# Designing a minibinder for an Arm DNA-binding domain

A binder for this site has to cover exposed hydrophobic side chains on the target's helices while accommodating charged and polar groups on the strands and loops nearby. The target was an Arm DNA-binding domain-containing protein from Ligilactobacillus salivarius, and the binder was a helical protein of 94 residues. All structures and binding effects described here were computed, and none was measured.

Target sequence: MATFRKYKTKKGMLWRYQILVGTDTVTGKRKYKTKGGFYTKKETKLAADEVEKKINNPNFLDNENITFGEVYERWIANYKLTVKESSFYIIEIQYKSKILPILGNKKINQITTIECQDLINYWYSIPLKNYKVIFNLVTRIFKYAKQLNSSK

Starting binder sequence: SYKNMSDKELEKEVAKLDKKVKKELKEEGIKEEELKVGKEGVKNIVKLFGSLTEAIKTLLEGYDDAKEEGEDEKAYIIFYITKALAYQLKKENQ

Predicted complex (target, then binder):
């Protein structure tokens, strides 16, 4: 169940939601997904409803139309329950900074060798020393997508 | 944008944010000690990002995103990681 709150910014009052995504099985601490930047409560509720739908029914989406970003969102929500908060944020930032801008909106079944090469070329243009680490993060999402497809 | 900042500009930016974040933590009653990162954590983070400079730039963007989304506690955790990296960057440049 999502909660909604207003908060103050330089641009005025904005809205955010917070959704319970699970409980840490070791500590018993509740884990949440939070997102803000919305101008109205209605807009915020619509966004939260979409997130809750994806969390509660991972097989809801058609595999032919699911994007890399949508698979990532399901994977990261579960991953959050297994690691320390700081480790989670570091990994989340890596995806949002280095991977999702390139792959996030692409249909996961249609990501081609050319698109993977574009990602590699981008990494070389910013002398990324850790491209092996970034590549492993990409493969985690593909492996998870395969697991979701197998559970049908 | 942090992308084109020099190491000195990044250090200055982190120092500026440190004053702002410390004020916010005091107002919210959040203990700074709960946010600090040790030397072993710094090494692991540098390995994940490839360099101190790249890690600081990327984490500052993450801080800004978290603040814009109203995720203040997340932003504070990200900032204290960034601050530990900036301290190490300053030491390595001396």
């Amino acid at each position: 169940m999502a909660t909604f709150r207003k908060y103050k910014t330089k641009k005025g009052m904005l809205w955010r939601y917070q959704i319970l995504v699970g409980t840490d099985t070791v500590t018993g601490k509740r884990k949440y997904k939070t997102k803000g930047g919305f101008y109205t409560k209605k807009e915020t509720k619509l966004a939260a409803d979409e997130v809750e739908k994806k969390i509660n029914n991972p097989n809801f989406l058609d595999n032919e139309n699911i994007t890399f970003g949508e698979v990532y969102e399901r994977w990261i929500a579960n991953y959050k329950l297994t690691v320390k908060e700081s480790s989670f944020y570091i990994i989340e930032i890596q995806y949002k900074s280095k991977i999702l801008p390139i792959l996030g909106n692409k249909k996961i079944n249609q990501i081609t060798t050319i698109e993977c090469q574009d990602l590699i070329n981008y990494w070389y243009s910013i002398p990324l020393k850790n491209y092996k680490v970034i590549f492993n993060l990409v493969t985690r999402i593909f492996k998870y997508a395969k697991q979701l497809n197998s559970s049908k | 944008s942090y992308k084109n900042m020099s190491d000195k500009e990044l250090e200055k930016e982190v120092a500026k944010l440190d004053k702002k974040v410390k004020k916010e933590l005091k107002e919210e009653g959040i203990k700074e000690e709960e946010l600090k990162v040790g030397k072993e954590g710094v090494k692991n983070i540098v390995k994940l990002f490839g360099s101190l400079t790249e890690a600081i730039k990327t984490l500052l963007e993450g801080y800004d995103d978290a603040k814009e989304e109203g995720e203040d506690e997340k932003a504070y955790i990200i900032f204290y990681i960034t601050k530990a990296l900036a301290y190490q960057l300053k030491k390595e440049n001396q």

Each candidate was made from the running best, initially the starting binder, and compared with it. Substitutions always refer to the binder.

## The helical face and the neighboring strands

Leu59 to Asp, in helix 3, was computed to be strongly unfavorable. Leucine had rested against the target's Ile93, and with aspartate no reliable binding arrangement was predicted. Placing a carboxylate in hydrophobic surroundings probably cost too much hydration.

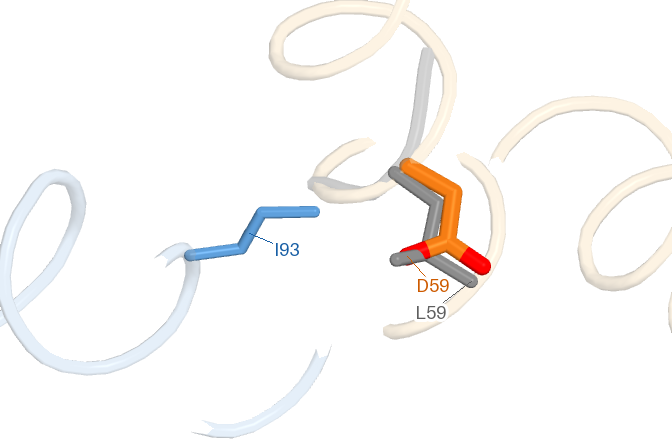
Leu59 to Asp near target Ile93, overlaid on the earlier pose, with the old side chain gray, the new one orange and target residues blue. Each close-up shows one of several predicted models, with close polar atoms joined by dashes; some don't hold up in repeat predictions, and the text doesn't count them.

The next candidate, Lys74 to Met in helix 4, was also computed to be strongly unfavorable. Lysine had lain against the target's Tyr89 and formed a salt bridge with its Glu92, despite the like charge of target Lys96 nearby. Methionine offers similar length without the charge, so the uncertain docking that followed suggested that the salt bridge mattered.

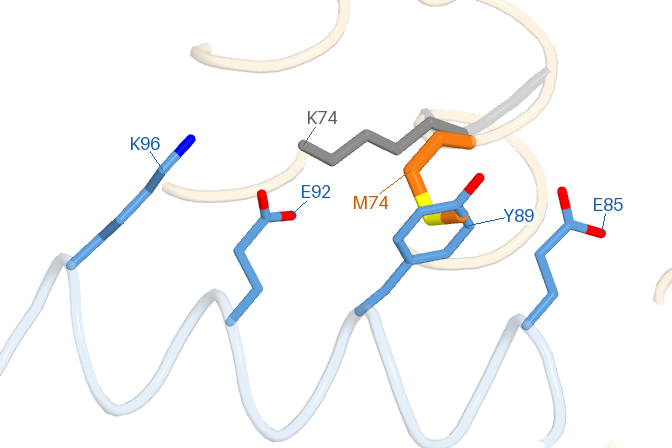
Lys74 to Met, overlaid on the earlier pose, with target Glu85, Tyr89, Glu92 and Lys96.

Phe49 to Ser, in helix 2, was computed to be unfavorable. The ring had covered the target's Ile90 and Gln94, and the candidate had no dependable pose. A small hydroxyl side chain probably could not bury the same surface.

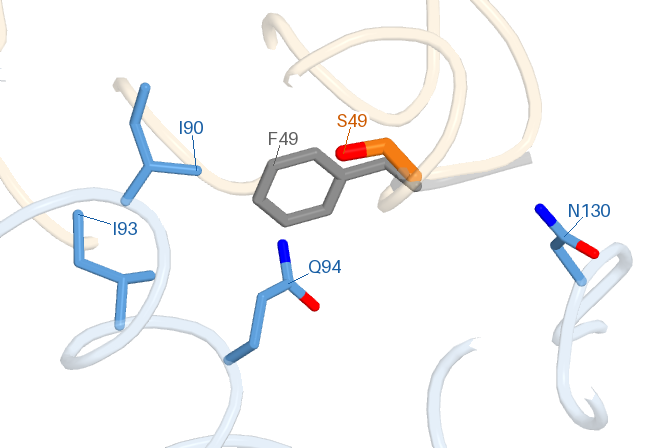
Phe49 to Ser with target Ile90, Ile93, Gln94 and Asn130.

Together, Lys47 to Leu, Glu69 to Gln and Gly70 to Gln were computed to be strongly unfavorable. Lys47 had only grazed the target's Asn130, but Glu69, in helix 3, had paired with target Lys35, and the backbone of loop residue Gly70 had hydrogen-bonded to target Arg16. No convincing complex emerged. Lost charge or a constrained loop could have been responsible, but the effects were inseparable.

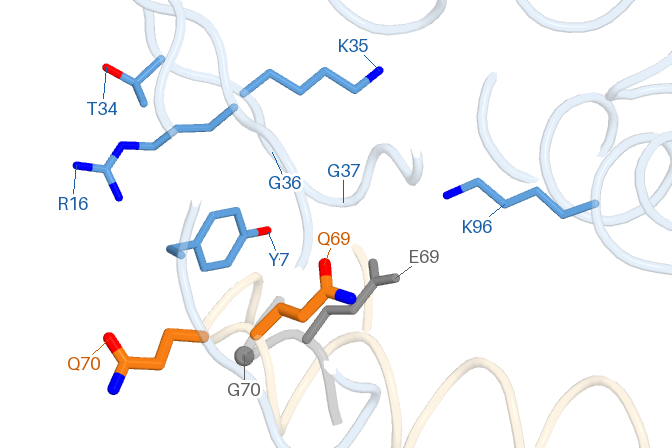
Glu69 to Gln and Gly70 to Gln with target residues including Tyr7, Arg16 and Lys35.

A candidate combining Phe49 to Glu, Gly70 to Tyr and Lys74 to His was computed to be strongly unfavorable, and its placement was uncertain. It put a charge against the target's Ile90, added bulk beside its Arg16 and removed the lysine partner of its Glu92. Any of these might have sufficed.

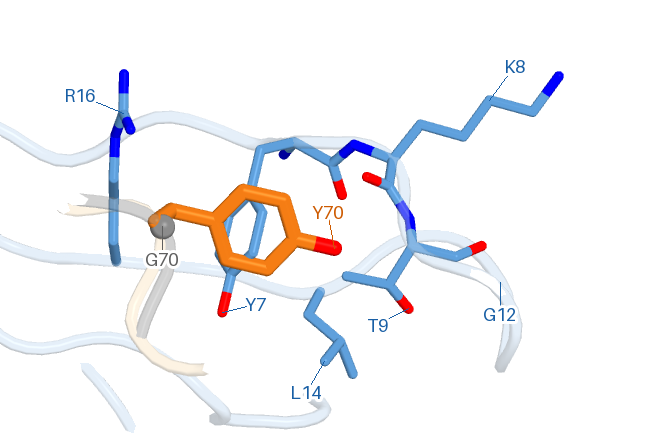
Gly70 to Tyr, overlaid on the earlier pose, with target residues including Tyr7, Leu14 and Arg16.

## Helix 2 and its surroundings

Leu48 to Phe was computed to be roughly neutral and was not kept. The backbone hydrogen bonds to the target's Gln94 and Asn130 survived, and the ring reached target Ile90, Ile91, Val133 and Leu137. Meanwhile, binder Leu59 lost touch with target Ile93. The site evidently had room for a larger hydrophobe, with no net predicted gain.

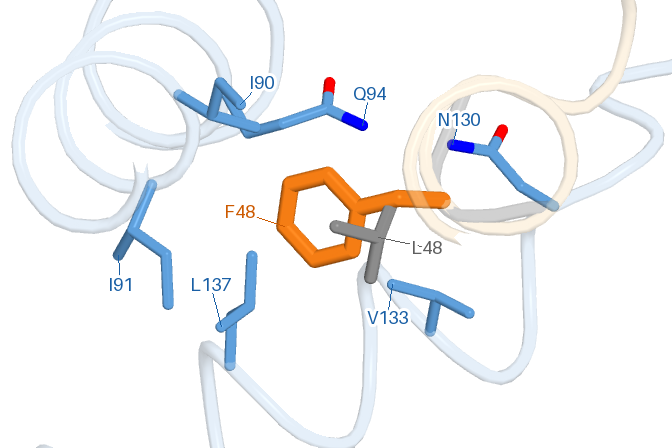
Leu48 to Phe with target Ile90, Ile91, Gln94, Asn130, Val133 and Leu137.

Gly41 to Glu was computed to be favorable, and this candidate became the running best. Glycine had made no lasting contact, whereas glutamate formed a salt bridge with the target's Lys84 and a hydrogen bond with its Ser86. The gain plausibly came from engaging this polar rim, though glutamate also suits a helix better than glycine does.

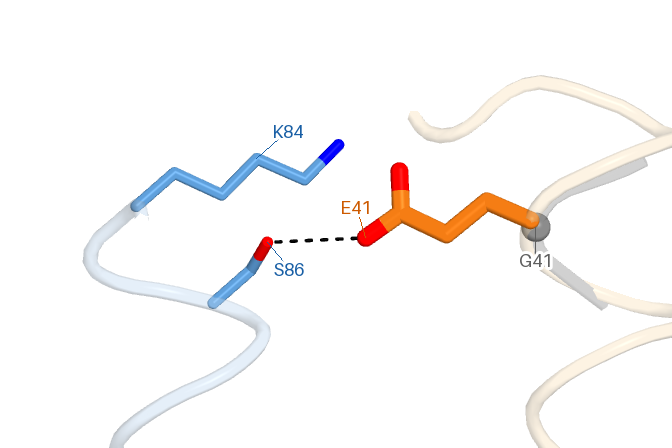
Gly41 to Glu with target Lys84 and Ser86.

The combination of Leu48 to Glu, Glu73 to Pro and Ile77 to Leu was computed to be unfavorable. Glu48 touched the target's Ile90 but lacked the backbone hydrogen bonds to target Gln94 and Asn130. Leu77 kept the earlier packing on target Glu85, Ser86 and Tyr89, and position 73 still had no steady partner. The charge near hydrophobic residues was one suspect, and the proline in helix 4 another.

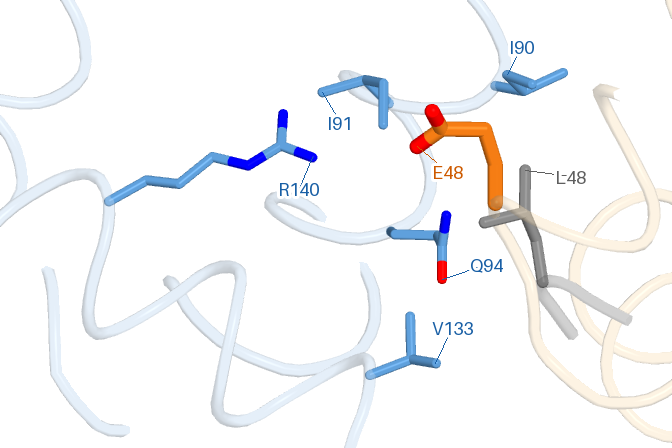
Leu48 to Glu with target Ile90, Ile91, Gln94, Val133 and Arg140.

Leu48 to Ile, Gly50 to Pro and Glu68 to Lys were jointly computed to be strongly unfavorable. Ile48 preserved the backbone hydrogen bonds, and Pro50 pressed against the target's Leu128 and Asn130 from a loop that had scarcely made contact. Lys68 lost both the salt bridge to target Lys11 and the backbone hydrogen bond to target Tyr7, while binder Glu69 separated from target Lys35. Charge reversal beside these lysines was a plausible cause, although the proline may also have strained its loop.

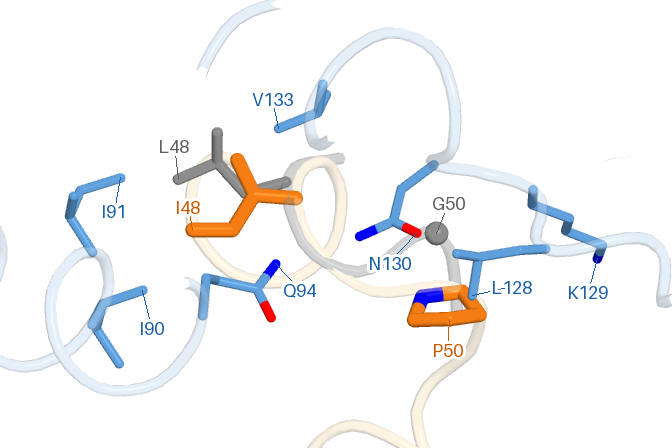
Leu48 to Ile and Gly50 to Pro with target residues including Ile90, Gln94, Leu128 and Asn130.

## Helices 3 and 4 and the flanking loops

As a group, Lys3 to Tyr, Thr58 to Ser and Tyr80 to Arg were computed to be favorable, and all were carried into the new running best. Positions 3 and 80 had no steady target contact before or after, and position 58 only brushed the target around Ile93 and Lys98. Elsewhere, binder Lys47 gained packing on target Val133, and binder Ile78 on target Tyr89. Binder Glu54 and Leu59 lost their respective contacts with target Lys98 and Ile93. These changes did not clearly explain the gain, and no single substitution could be credited.

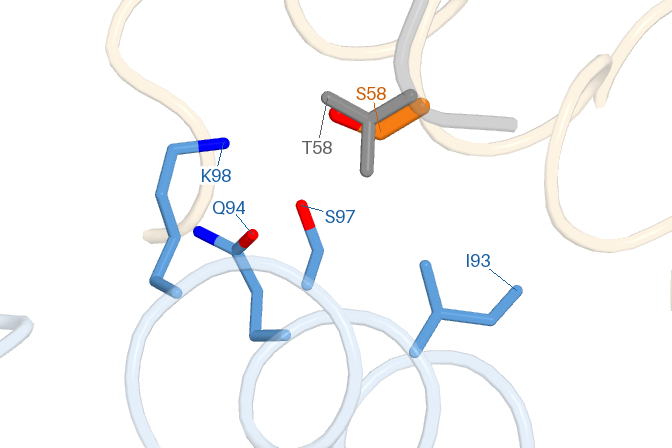
Thr58 to Ser with target Ile93, Gln94, Ser97 and Lys98.

On its own, Glu69 to Met was computed to be strongly unfavorable. Methionine kept a backbone hydrogen bond with the target's Gly36 but exchanged the salt bridge to target Lys35 for packing on target Ile93, Lys96 and Ser97. The binder shifted, losing the Glu41 salt bridge and the Leu48 hydrogen bond to target Gln94. The acid had probably helped hold the whole binder in register.

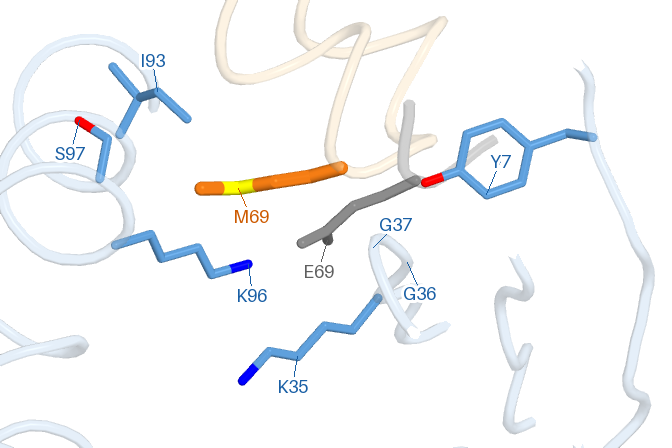
Glu69 to Met with target residues including Lys35, Gly36, Ile93, Lys96 and Ser97.

Another candidate joined Gly62 to Leu, Glu69 to Met and Ile81 to Ala, and was computed to be unfavorable. Leu62 covered the target's Ile90, Ile93 and Gln94, where glycine had made little contact, while Ala81 gave up most of the packing on target Ser86 and Ile90. Met69 lost the links to target Lys35 and Gly36, and the pose moved again. The penalty was smaller than for Met69 alone, but neither added substitution was isolated.

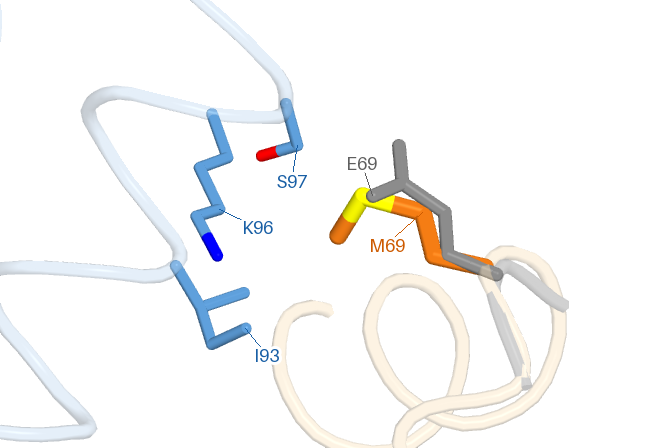
Glu69 to Met with target Ile93, Lys96 and Ser97, the old binder overlaid on the new pose.

Asp65 to Ile, in helix 3, was computed to be unfavorable. Aspartate had no steady partner, and isoleucine reached the target's Ser97. However, binder Glu41, Lys47 and Leu48 lost interactions with target Lys84, Val133 and Gln94, respectively. Packing against a small polar residue apparently did not repay the disturbance to helix 2.

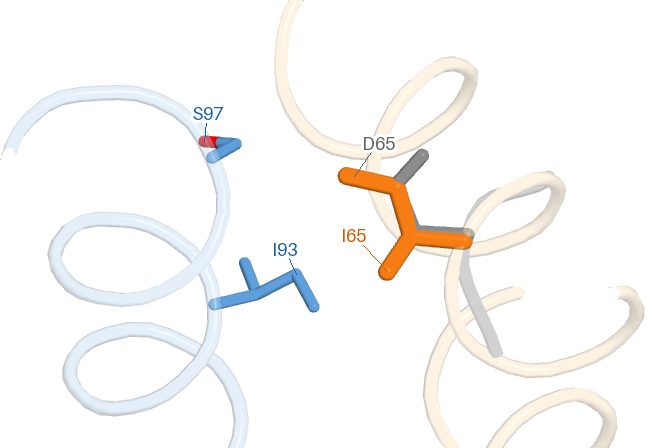
Asp65 to Ile with target Ile93 and Ser97, the old binder overlaid on the new pose.

The substitution Lys74 to Tyr was computed to be strongly unfavorable. Tyrosine packed broadly across the target's Tyr89, Glu92, Ile93 and Lys96, and hydrogen-bonded to target Glu92 and the Ile93 backbone. The salt bridge was gone, however, as was binder Leu48's hold on target Gln94. As with methionine, a neutral side chain seemed unable to replace the positive charge.

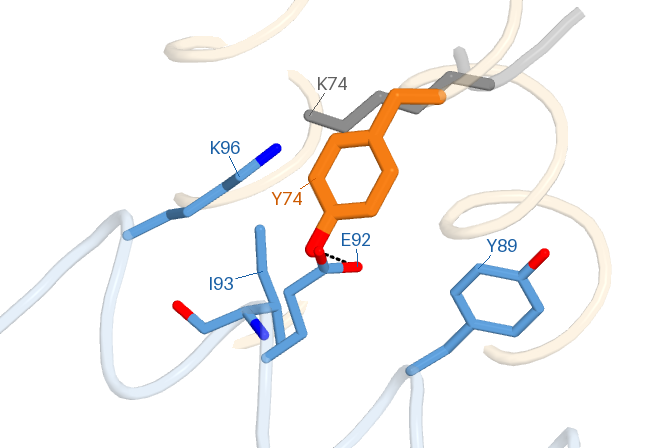
Lys74 to Tyr with target Tyr89, Glu92, Ile93 and Lys96.

Glu69 to Trp was computed to be unfavorable. The indole settled against the target's Ile93 and Lys96, leaving target Lys35 and Gly36 behind. The binder shifted, and its Glu41 again lost the salt bridge to target Lys84. This supported the inference that position 69 needed its acid more than additional packing.

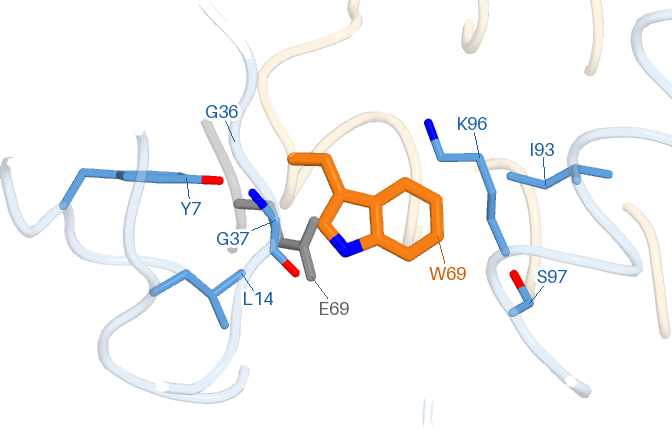
Glu69 to Trp with target residues including Gly36, Ile93, Lys96 and Ser97.

Made together, Glu34 to Ser, Gly62 to Leu and Asp64 to Glu were computed to be strongly unfavorable, with no well-defined complex. Of the original residues, only Gly62 had approached the target, lightly, at Ile93. Leucine might have crowded that spot, but it had been accommodated in the earlier shifted pose, so the cause remained unclear.

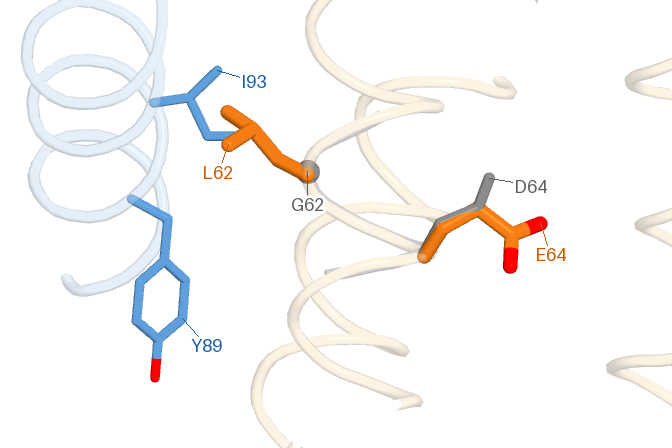
Gly62 to Leu and Asp64 to Glu, overlaid on the earlier pose, with target Tyr89 and Ile93.

Gly50 to Gln, in the loop after helix 2, was computed to be strongly unfavorable and left the binding mode unresolved. Glycine had only skimmed the target's Lys129 and Asn130, so lost contacts explained little. The turn may require a backbone shape accessible mainly to glycine, which would also fit the proline candidate.

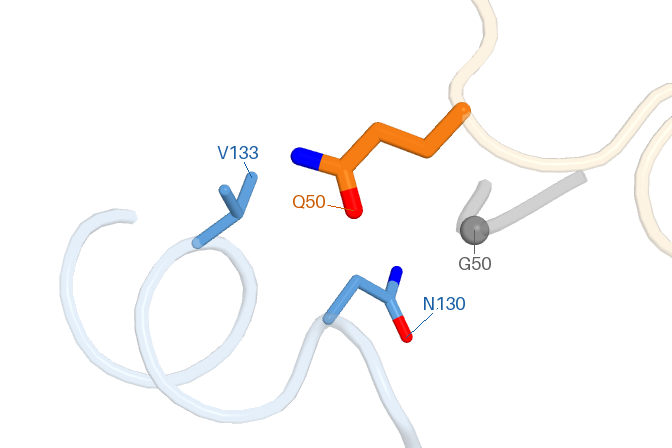
Gly50 to Gln, overlaid on the earlier pose, with target Asn130 and Val133.

## The assembled interface

The overall best design carried Lys3 to Tyr, Gly41 to Glu, Thr58 to Ser and Tyr80 to Arg. It was computed to be much more favorable than the starting binder, with a confidently predicted interface.

Final binder sequence: SYYNMSDKELEKEVAKLDKKVKKELKEEGIKEEELKVGKEEVKNIVKLFGSLTEAIKSLLEGYDDAKEEGEDEKAYIIFRITKALAYQLKKENQ

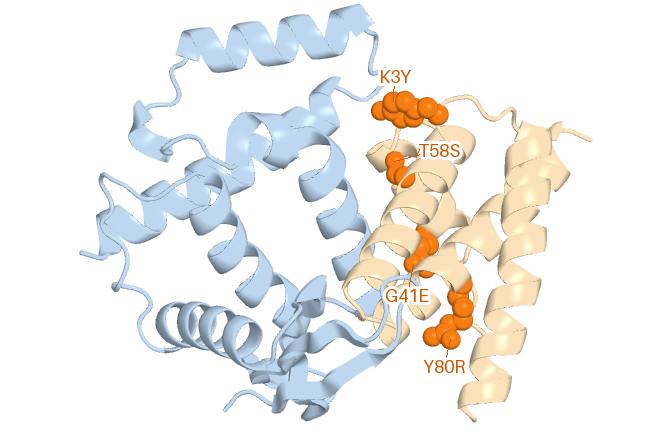
The final complex, with the target pale blue, the binder pale orange and side chains that differ from the start as orange spheres.

The predictions favored a hydrophobic center, with binder Ile45, Leu48, Phe49, Ile77, Ile78 and Ile81 covering the target helix around Tyr89, Ile90 and Ile93. Position 49 preferred its large ring to serine, and position 48 accepted leucine or phenylalanine with its backbone bonded to target Gln94 and Asn130.

Around that center, they favored matched charges: binder Glu41 with target Lys84, binder Glu69 with target Lys35, and binder Lys74 with target Glu92. They also supported keeping Gly50 and, less certainly because these were changed only in combinations, Glu68 opposite target Lys11 and Gly70 beside target Arg16.

The predictions argued against aspartate at position 59, isoleucine at position 65, and exchanging the charges at positions 69 and 74 for hydrophobic bulk, even when the new side chain touched more of the target.